Nanobody swaps against osmotically inducible protein C

The target is osmotically inducible protein C from Bacillales: MEFIIENDHIKGDLAFNEIAISSSEKNGYRPYELFVSSLAGCSGSLLRTILQKRRHSYQKLEMKVSSVRNPNHANQIEGLSLTAYIHSKEPFTPQQAEKMALLVVKNCSMIQSVIQSIDIKFMVKMISLIGDHS

The starting binder is this nanobody, numbered sequentially along its chain: QLQLVESGGGLVQPGGSLRLSCAASGFTVRKFTMAWVRQPHGKGLEYIATISGNSGDTWYSDSVKGRFTISRDNAKNTLYLQMNSLKPEDTAMYYCAKTVQIAPNKWLLLYKGQGTQVTVSS

Every structure and binding outcome here is computed, and none is measured.

What happens to binding when the binder carries tyrosine in place of Asn54 and lysine in place of Ile102? Predicted binding deteriorates sharply. In the parent sequence, meaning the best design so far, Asn54 rests against target Val68 and Ile102 against target Leu102. The variant cannot be placed reliably on the target. A charge beside leucine is a plausible cost, but either swap could be responsible.

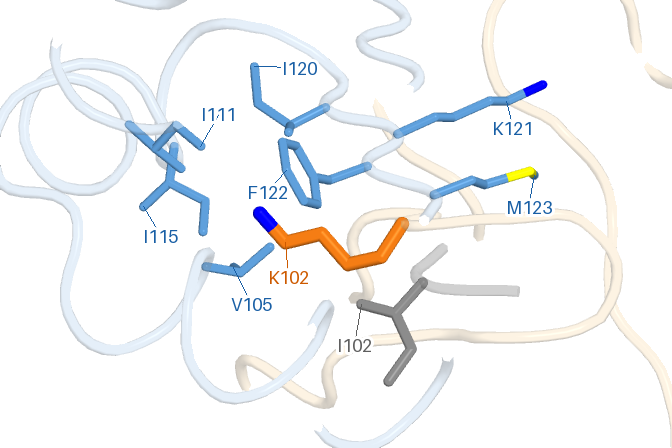
Lysine in place of binder Ile102 is laid onto the parent's pose near target Val105, Ile120 and Phe122, with the old side chain gray, the new one orange and target residues blue. The close-ups each come from a single predicted structure, whose polar contacts are dashed; the discussion ignores those that don't recur across predictions.

What does histidine in place of binder Ala103 do to affinity? It lowers predicted affinity greatly. Alanine's methyl group sits against target Glu98, and this swap alone leaves the complex uncertain. The likely reading is that the site has little room for a ring.

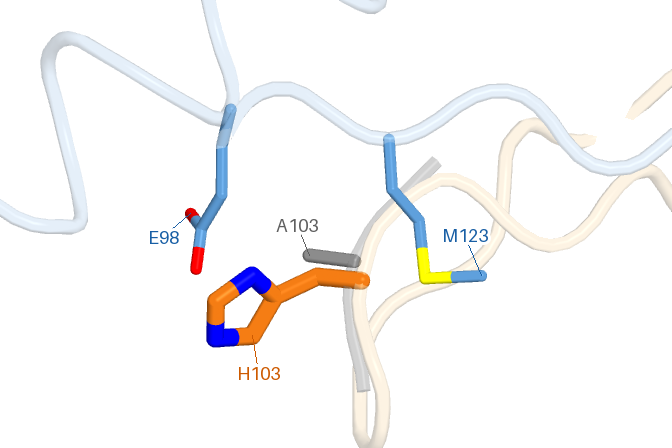
Histidine in place of binder Ala103 is shown with target Glu98 and Met123.

Is a binder with phenylalanine in place of Val100 and histidine in place of Ala103 stronger than the parent sequence? No, it is predicted to be far weaker. Val100 nestles against target Ile115 and Ile120, and Ala103 against target Glu98, but the variant has no dependable pose. Histidine already does that alone, so phenylalanine's effect stays unknown.

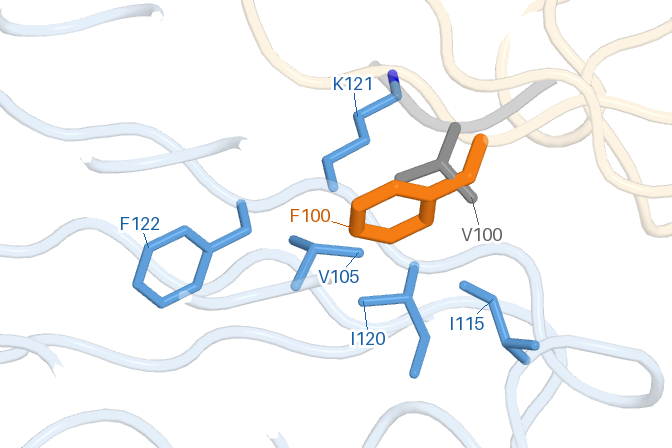
Phenylalanine in place of binder Val100 is shown with target Val105, Ile115 and Ile120.

How does binding respond to glutamate in place of binder Ser52? Predicted binding stays about level. Serine only grazes target Lys121, whereas glutamate lies against it and forms a salt bridge. The attraction may just repay the cost of drawing both charges away from water. The parent sequence stays as it is.

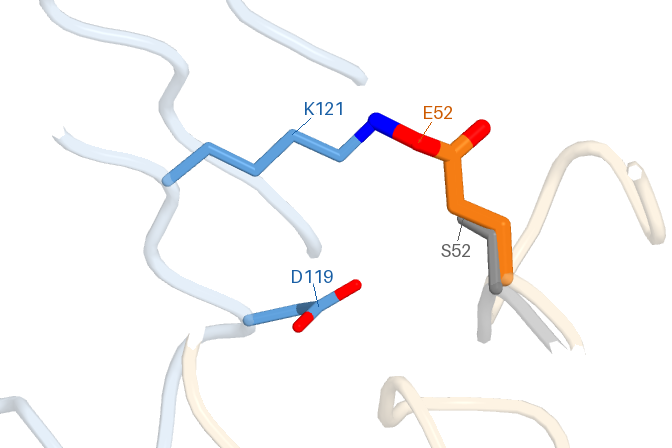
Glutamate in place of binder Ser52 is shown with target Asp119 and Lys121.

What do glycines in place of binder Asn54 and Gln101 do to affinity? They lower modelled affinity steeply. Asn54 meets target Val68, while Gln101 lies against target Lys121 and Met123 and shares a backbone hydrogen bond with target Phe122. The variant's placement is unresolved. Glycine removes side-chain packing and loosens the backbone, which could undo that strand pairing, though this round cannot separate the swaps.

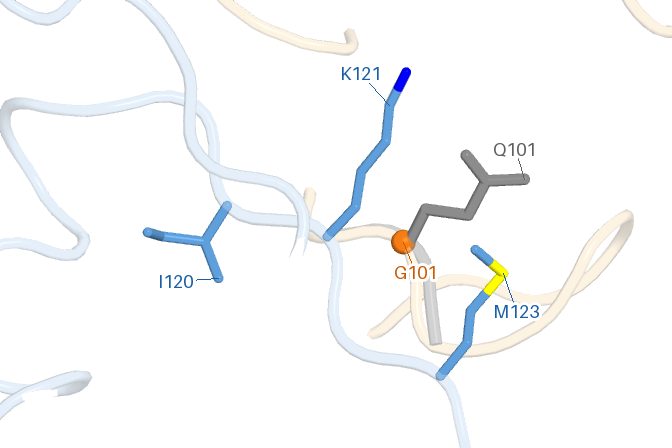
Glycine in place of binder Gln101 is shown with target Ile120, Lys121 and Met123.

Does methionine in place of Lys31 make a stronger binder? No, the two are predicted to be roughly equivalent. Lysine skims target Gln76, Glu78 and Asp119, and methionine settles against Glu78. That closer contact apparently adds little, and the swap is not kept.

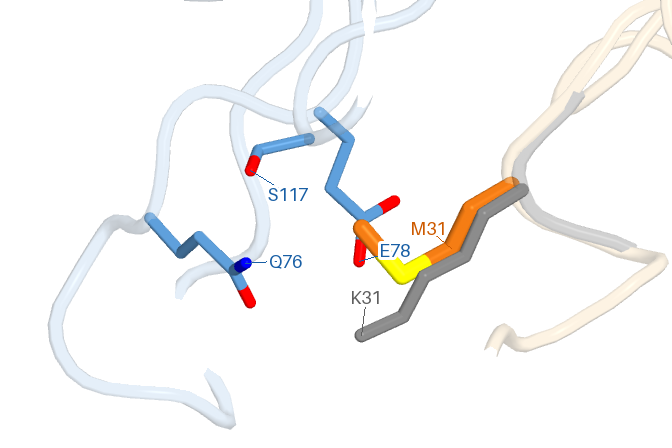
Methionine in place of binder Lys31 is shown with target Gln76, Glu78 and Ser117.

What happens when the binder carries glycine in place of Asn54 and arginine in place of Lys106? Binding is expected to stay about level, and neither swap is kept. Glycine gives up the contact with target Val68, while arginine retains lysine's packing against target Glu98 and adds a salt bridge. The effects may cancel, or both may be small. Since glycine at 54 is tolerated here, suspicion for the double-glycine loss falls on position 101.

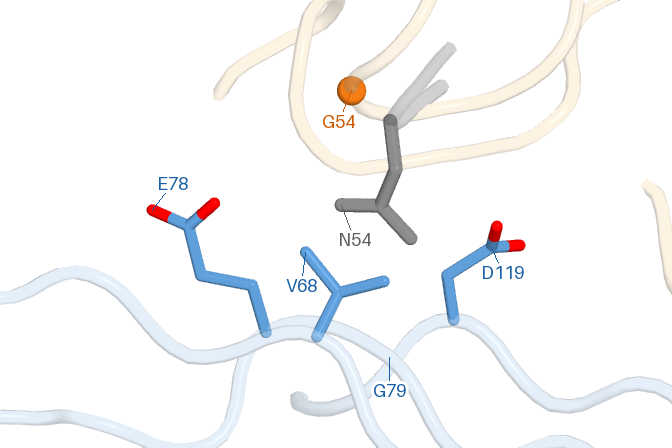
Glycine in place of binder Asn54 is shown with target Val68 and Glu78.

What do glutamate in place of binder Thr99 and leucine in place of binder Ile102 do to affinity? They cut predicted affinity heavily. Thr99 brushes target Asp119 and Ile102 leans on target Leu102, but no trustworthy complex emerges for the variant. Glutamate may repel the aspartate, or leucine's different branching may fit poorly.

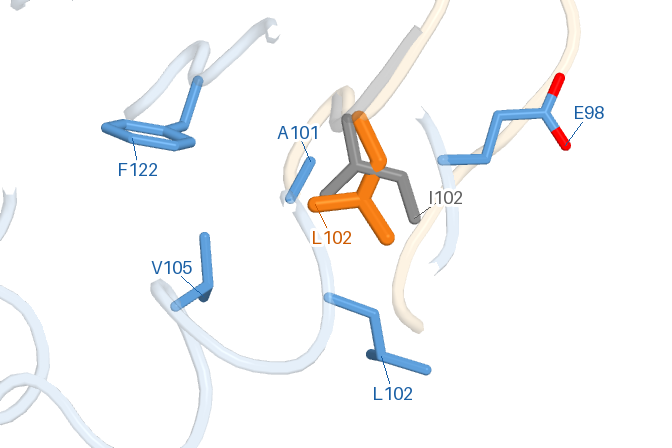
Leucine in place of binder Ile102 is shown with target Ala101, Leu102 and Val105.

Is a binder with phenylalanine in place of Ile102 and proline in place of Leu108 stronger than the parent sequence? No, it is modelled as much weaker. Both original residues touch Leu102 on a target helix, and Leu108 also reaches target Lys106. With the variant's pose in doubt, crowding by the ring and backbone strain from proline are both possible explanations.

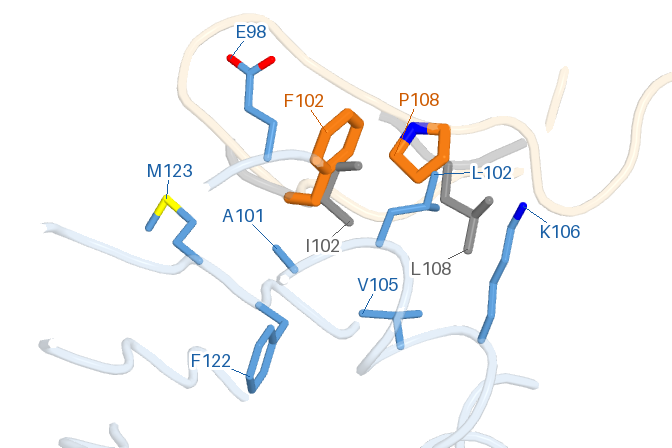
Phenylalanine in place of binder Ile102 and proline in place of binder Leu108 are shown with target Leu102, Val105 and Lys106.

What happens to binding with glutamate in place of binder Pro104? Predicted binding improves. Proline makes only glancing contact with target Met123, whereas glutamate forms a salt bridge with target Lys125. The charge pair may explain the gain, although removing proline's rigid ring could also let the loop settle. Glu104 joins the parent sequence.

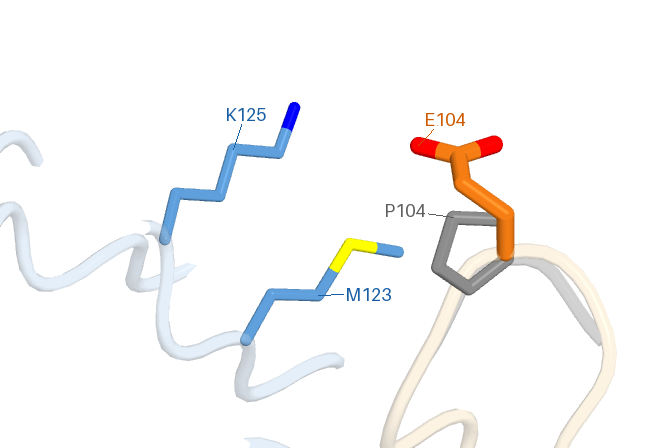
Glutamate in place of binder Pro104 is shown with target Met123 and Lys125.

How do histidine in place of binder Asn54 and glycine in place of binder Gln101 affect affinity? They lower computed affinity greatly. In the parent, Asn54 touches target Val68 and Gln101 runs along the target strand from Lys121 to Met123. The variant finds no convincing position. Glycine at 101 now features in two large losses, which strengthens the case against it without isolating it.

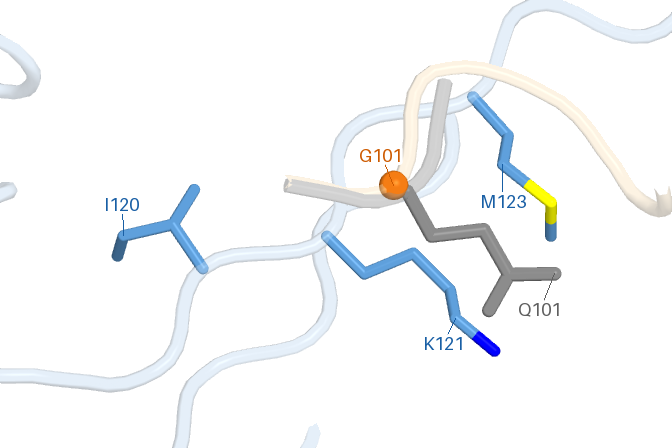
Glycine in place of binder Gln101 is shown with target Ile120, Lys121 and Met123.

Is the binder stronger with asparagine in place of Phe32 and leucine in place of Ile102? No, it is expected to be far weaker. Phe32 spreads over target Gln116, Ser117 and Asp119, and Ile102 meets target Leu102. The new contacts are too uncertain to read. Small, polar asparagine probably cannot cover the ring's surface, but leucine also appears in an earlier loss and may contribute.

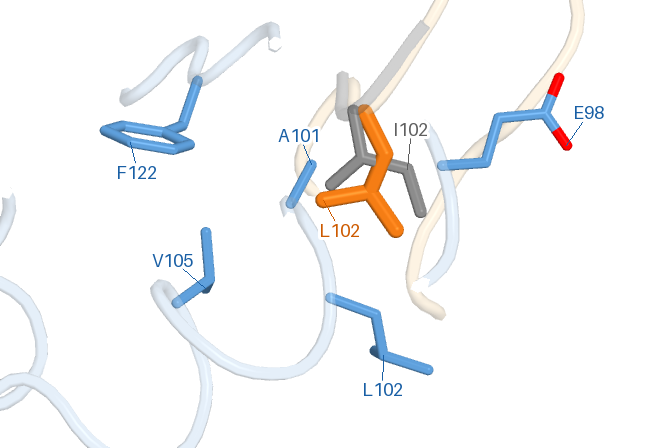
Leucine in place of binder Ile102 is shown with target Leu102, Val105 and Phe122.

What happens to binding with tyrosine in place of binder Gln101? Predicted binding deteriorates severely. Glutamine fits against target Lys121 and Met123 while its backbone bonds to target Phe122, and tyrosine alone is enough to leave the pose unreliable. Tyrosine has the same backbone groups, so its bulky ring probably fits badly where the slender, flexible glutamine lies.

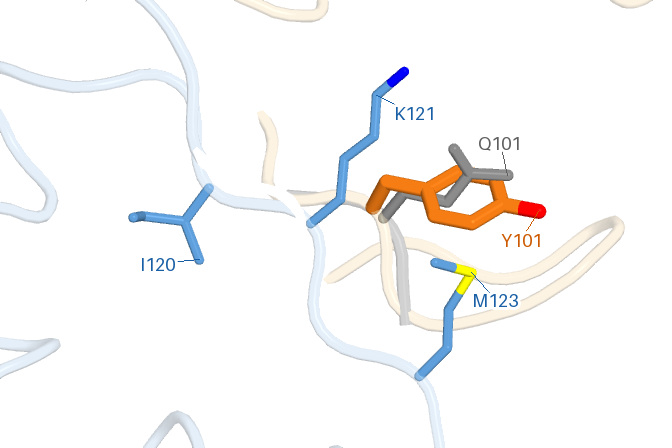
Tyrosine in place of binder Gln101 is shown with target Ile120, Lys121 and Met123.

What do tyrosine in place of binder Asn54 and phenylalanine in place of binder Val100 do to affinity? They reduce modelled affinity drastically. Asn54 adjoins target Val68, and Val100 adjoins target Ile115 and Ile120, but the variant yields no credible arrangement. Either ring might crowd its site. Each has accompanied a large loss before, but neither has been tried alone.

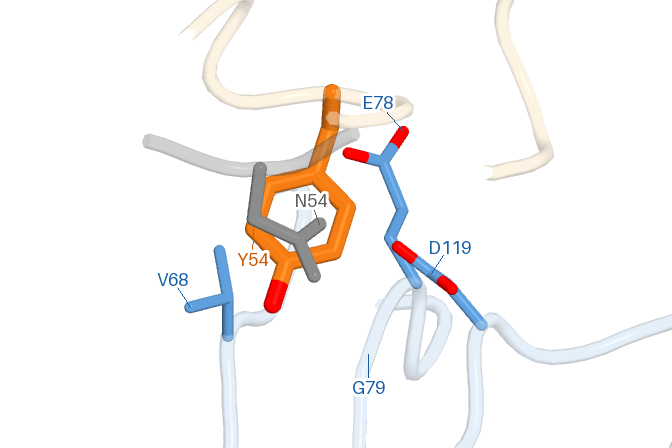
Tyrosine in place of binder Asn54 is shown with target Val68, Glu78 and Asp119.

Is a binder with glycine in place of Ser52 and tyrosine in place of Leu108 stronger than the parent sequence? Yes, it is predicted to be stronger. In this parent Ser52 hydrogen-bonds to target Lys121, and glycine makes no lasting contact. Tyrosine keeps leucine's contacts with target Leu102 and Lys106 and extends to target Val105 and Ile115. Wider hydrophobic coverage is a plausible explanation, though neither swap can be credited separately. Both carry forward.

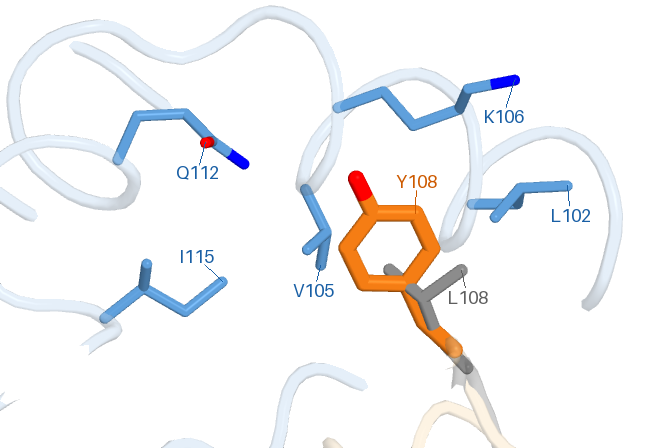
Tyrosine in place of binder Leu108 is shown with target Leu102, Val105, Lys106 and Ile115.

How does binding respond to isoleucine in place of binder Lys31? Predicted binding improves. In this parent, lysine hydrogen-bonds to target Gln76 and rests on target Glu78. Isoleucine keeps only the Glu78 contact, while elsewhere binder Val100 gains contact with target Val105. Methionine also touched Glu78, in an earlier parent and without benefit, so the gain may reflect isoleucine's branched shape slightly reseating the binder. Ile31 enters the parent sequence.

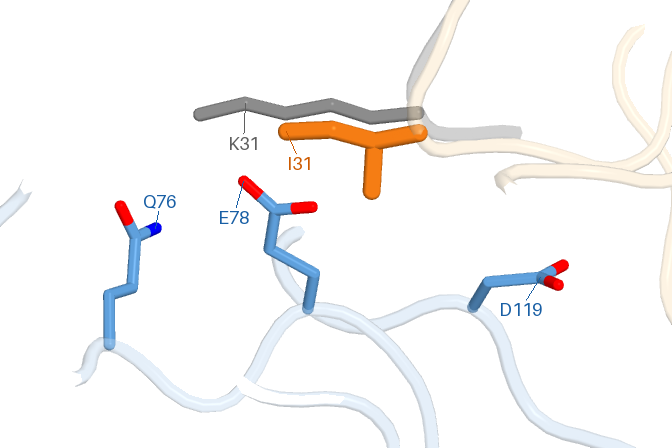
Isoleucine in place of binder Lys31 is shown with target Gln76, Glu78 and Asp119.

What do leucines in place of binder Ile31 and Ala103 do to affinity? They lower predicted affinity sharply. Ile31 sits against target Glu78 and Ala103 against target Glu98, and the variant cannot be positioned with confidence. Given the histidine result, extra bulk at 103 is the likelier cause, though the change at 31 may matter too.

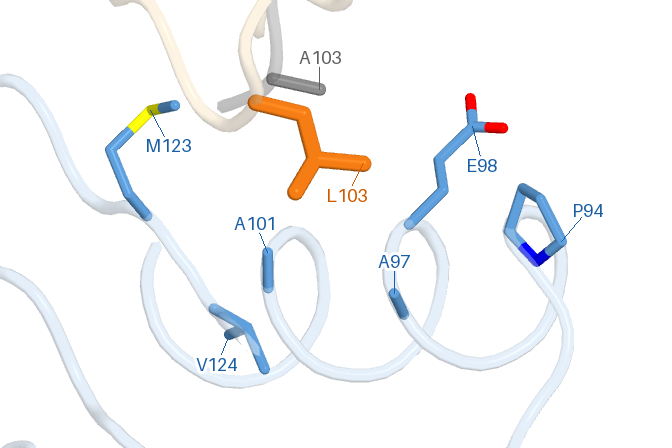
Leucine in place of binder Ala103 is shown with target Ala97, Glu98 and Ala101.

Does aspartate in place of Ile102 make a stronger binder? No, it is predicted to be far weaker. Isoleucine makes a hydrophobic contact with target Leu102, and with aspartate no reliable complex appears. A short, charged side chain probably loses that packing and is costly to bury against a nonpolar surface.

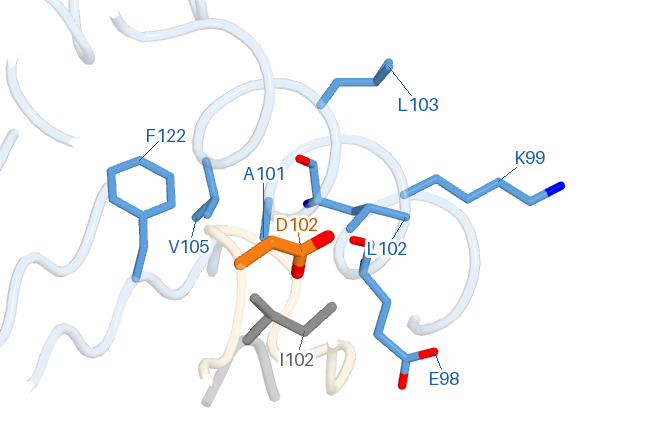
Aspartate in place of binder Ile102 is laid onto the parent's pose near target Glu98, Leu102 and Val105.

The best design overall carries Ile31, Gly52, Glu104 and Tyr108, has a confidently modelled interface, and is predicted to bind far better than the start: QLQLVESGGGLVQPGGSLRLSCAASGFTVRIFTMAWVRQPHGKGLEYIATIGGNSGDTWYSDSVKGRFTISRDNAKNTLYLQMNSLKPEDTAMYYCAKTVQIAENKWYLLYKGQGTQVTVSS

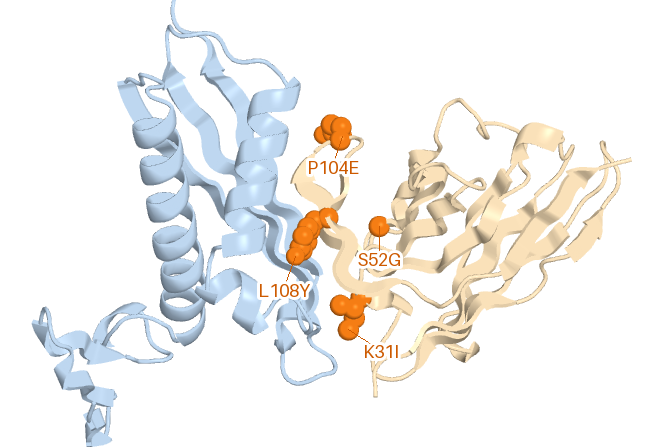
The whole final complex is shown with the target pale blue, the binder pale orange and the side chains that differ from the start as orange spheres.

The predictions favor a binder whose long loop pairs with a target strand and covers the nonpolar surface beside it. Binder Gln101 supplies the backbone bond to target Phe122, with a slim side chain against target Lys121 and Met123. Around it sit compact hydrophobic residues: Val100 on target Val105, Ile115 and Ile120, Ile102 on target Leu102, and Leu110 on target Ile115. Binder Ala103, apparently best kept small, shares target Glu98 with binder Lys106. Position 108 has room for an aromatic ring, and tyrosine there spans the target helix and Ile115.

The rest of the favored interface is more polar. Binder Arg30 forms a salt bridge with target Glu78, which also receives packing from branched Ile31 and a hydrogen bond from Asn54. Binder Phe32 covers target Gln116 through Asp119, while binder Thr33 and Lys98 hydrogen-bond to target Asp119 and Gln116, respectively. Glutamate is favored over proline at binder position 104, although its salt bridge is not among the final design's contacts.

The predictions argue most clearly against aspartate at binder position 102, histidine at 103 and tyrosine at 101, each harmful alone. Glycine at 101, phenylalanine at 100, leucine at 103 and other replacements for Ile102 are suspect only from paired swaps, as are asparagine at 32, tyrosine or histidine at 54, glutamate at 99 and proline at 108. An added salt bridge does not guarantee a gain, and the predictions favor leaving binder residues 100 to 103 intact while adjusting the positions around them.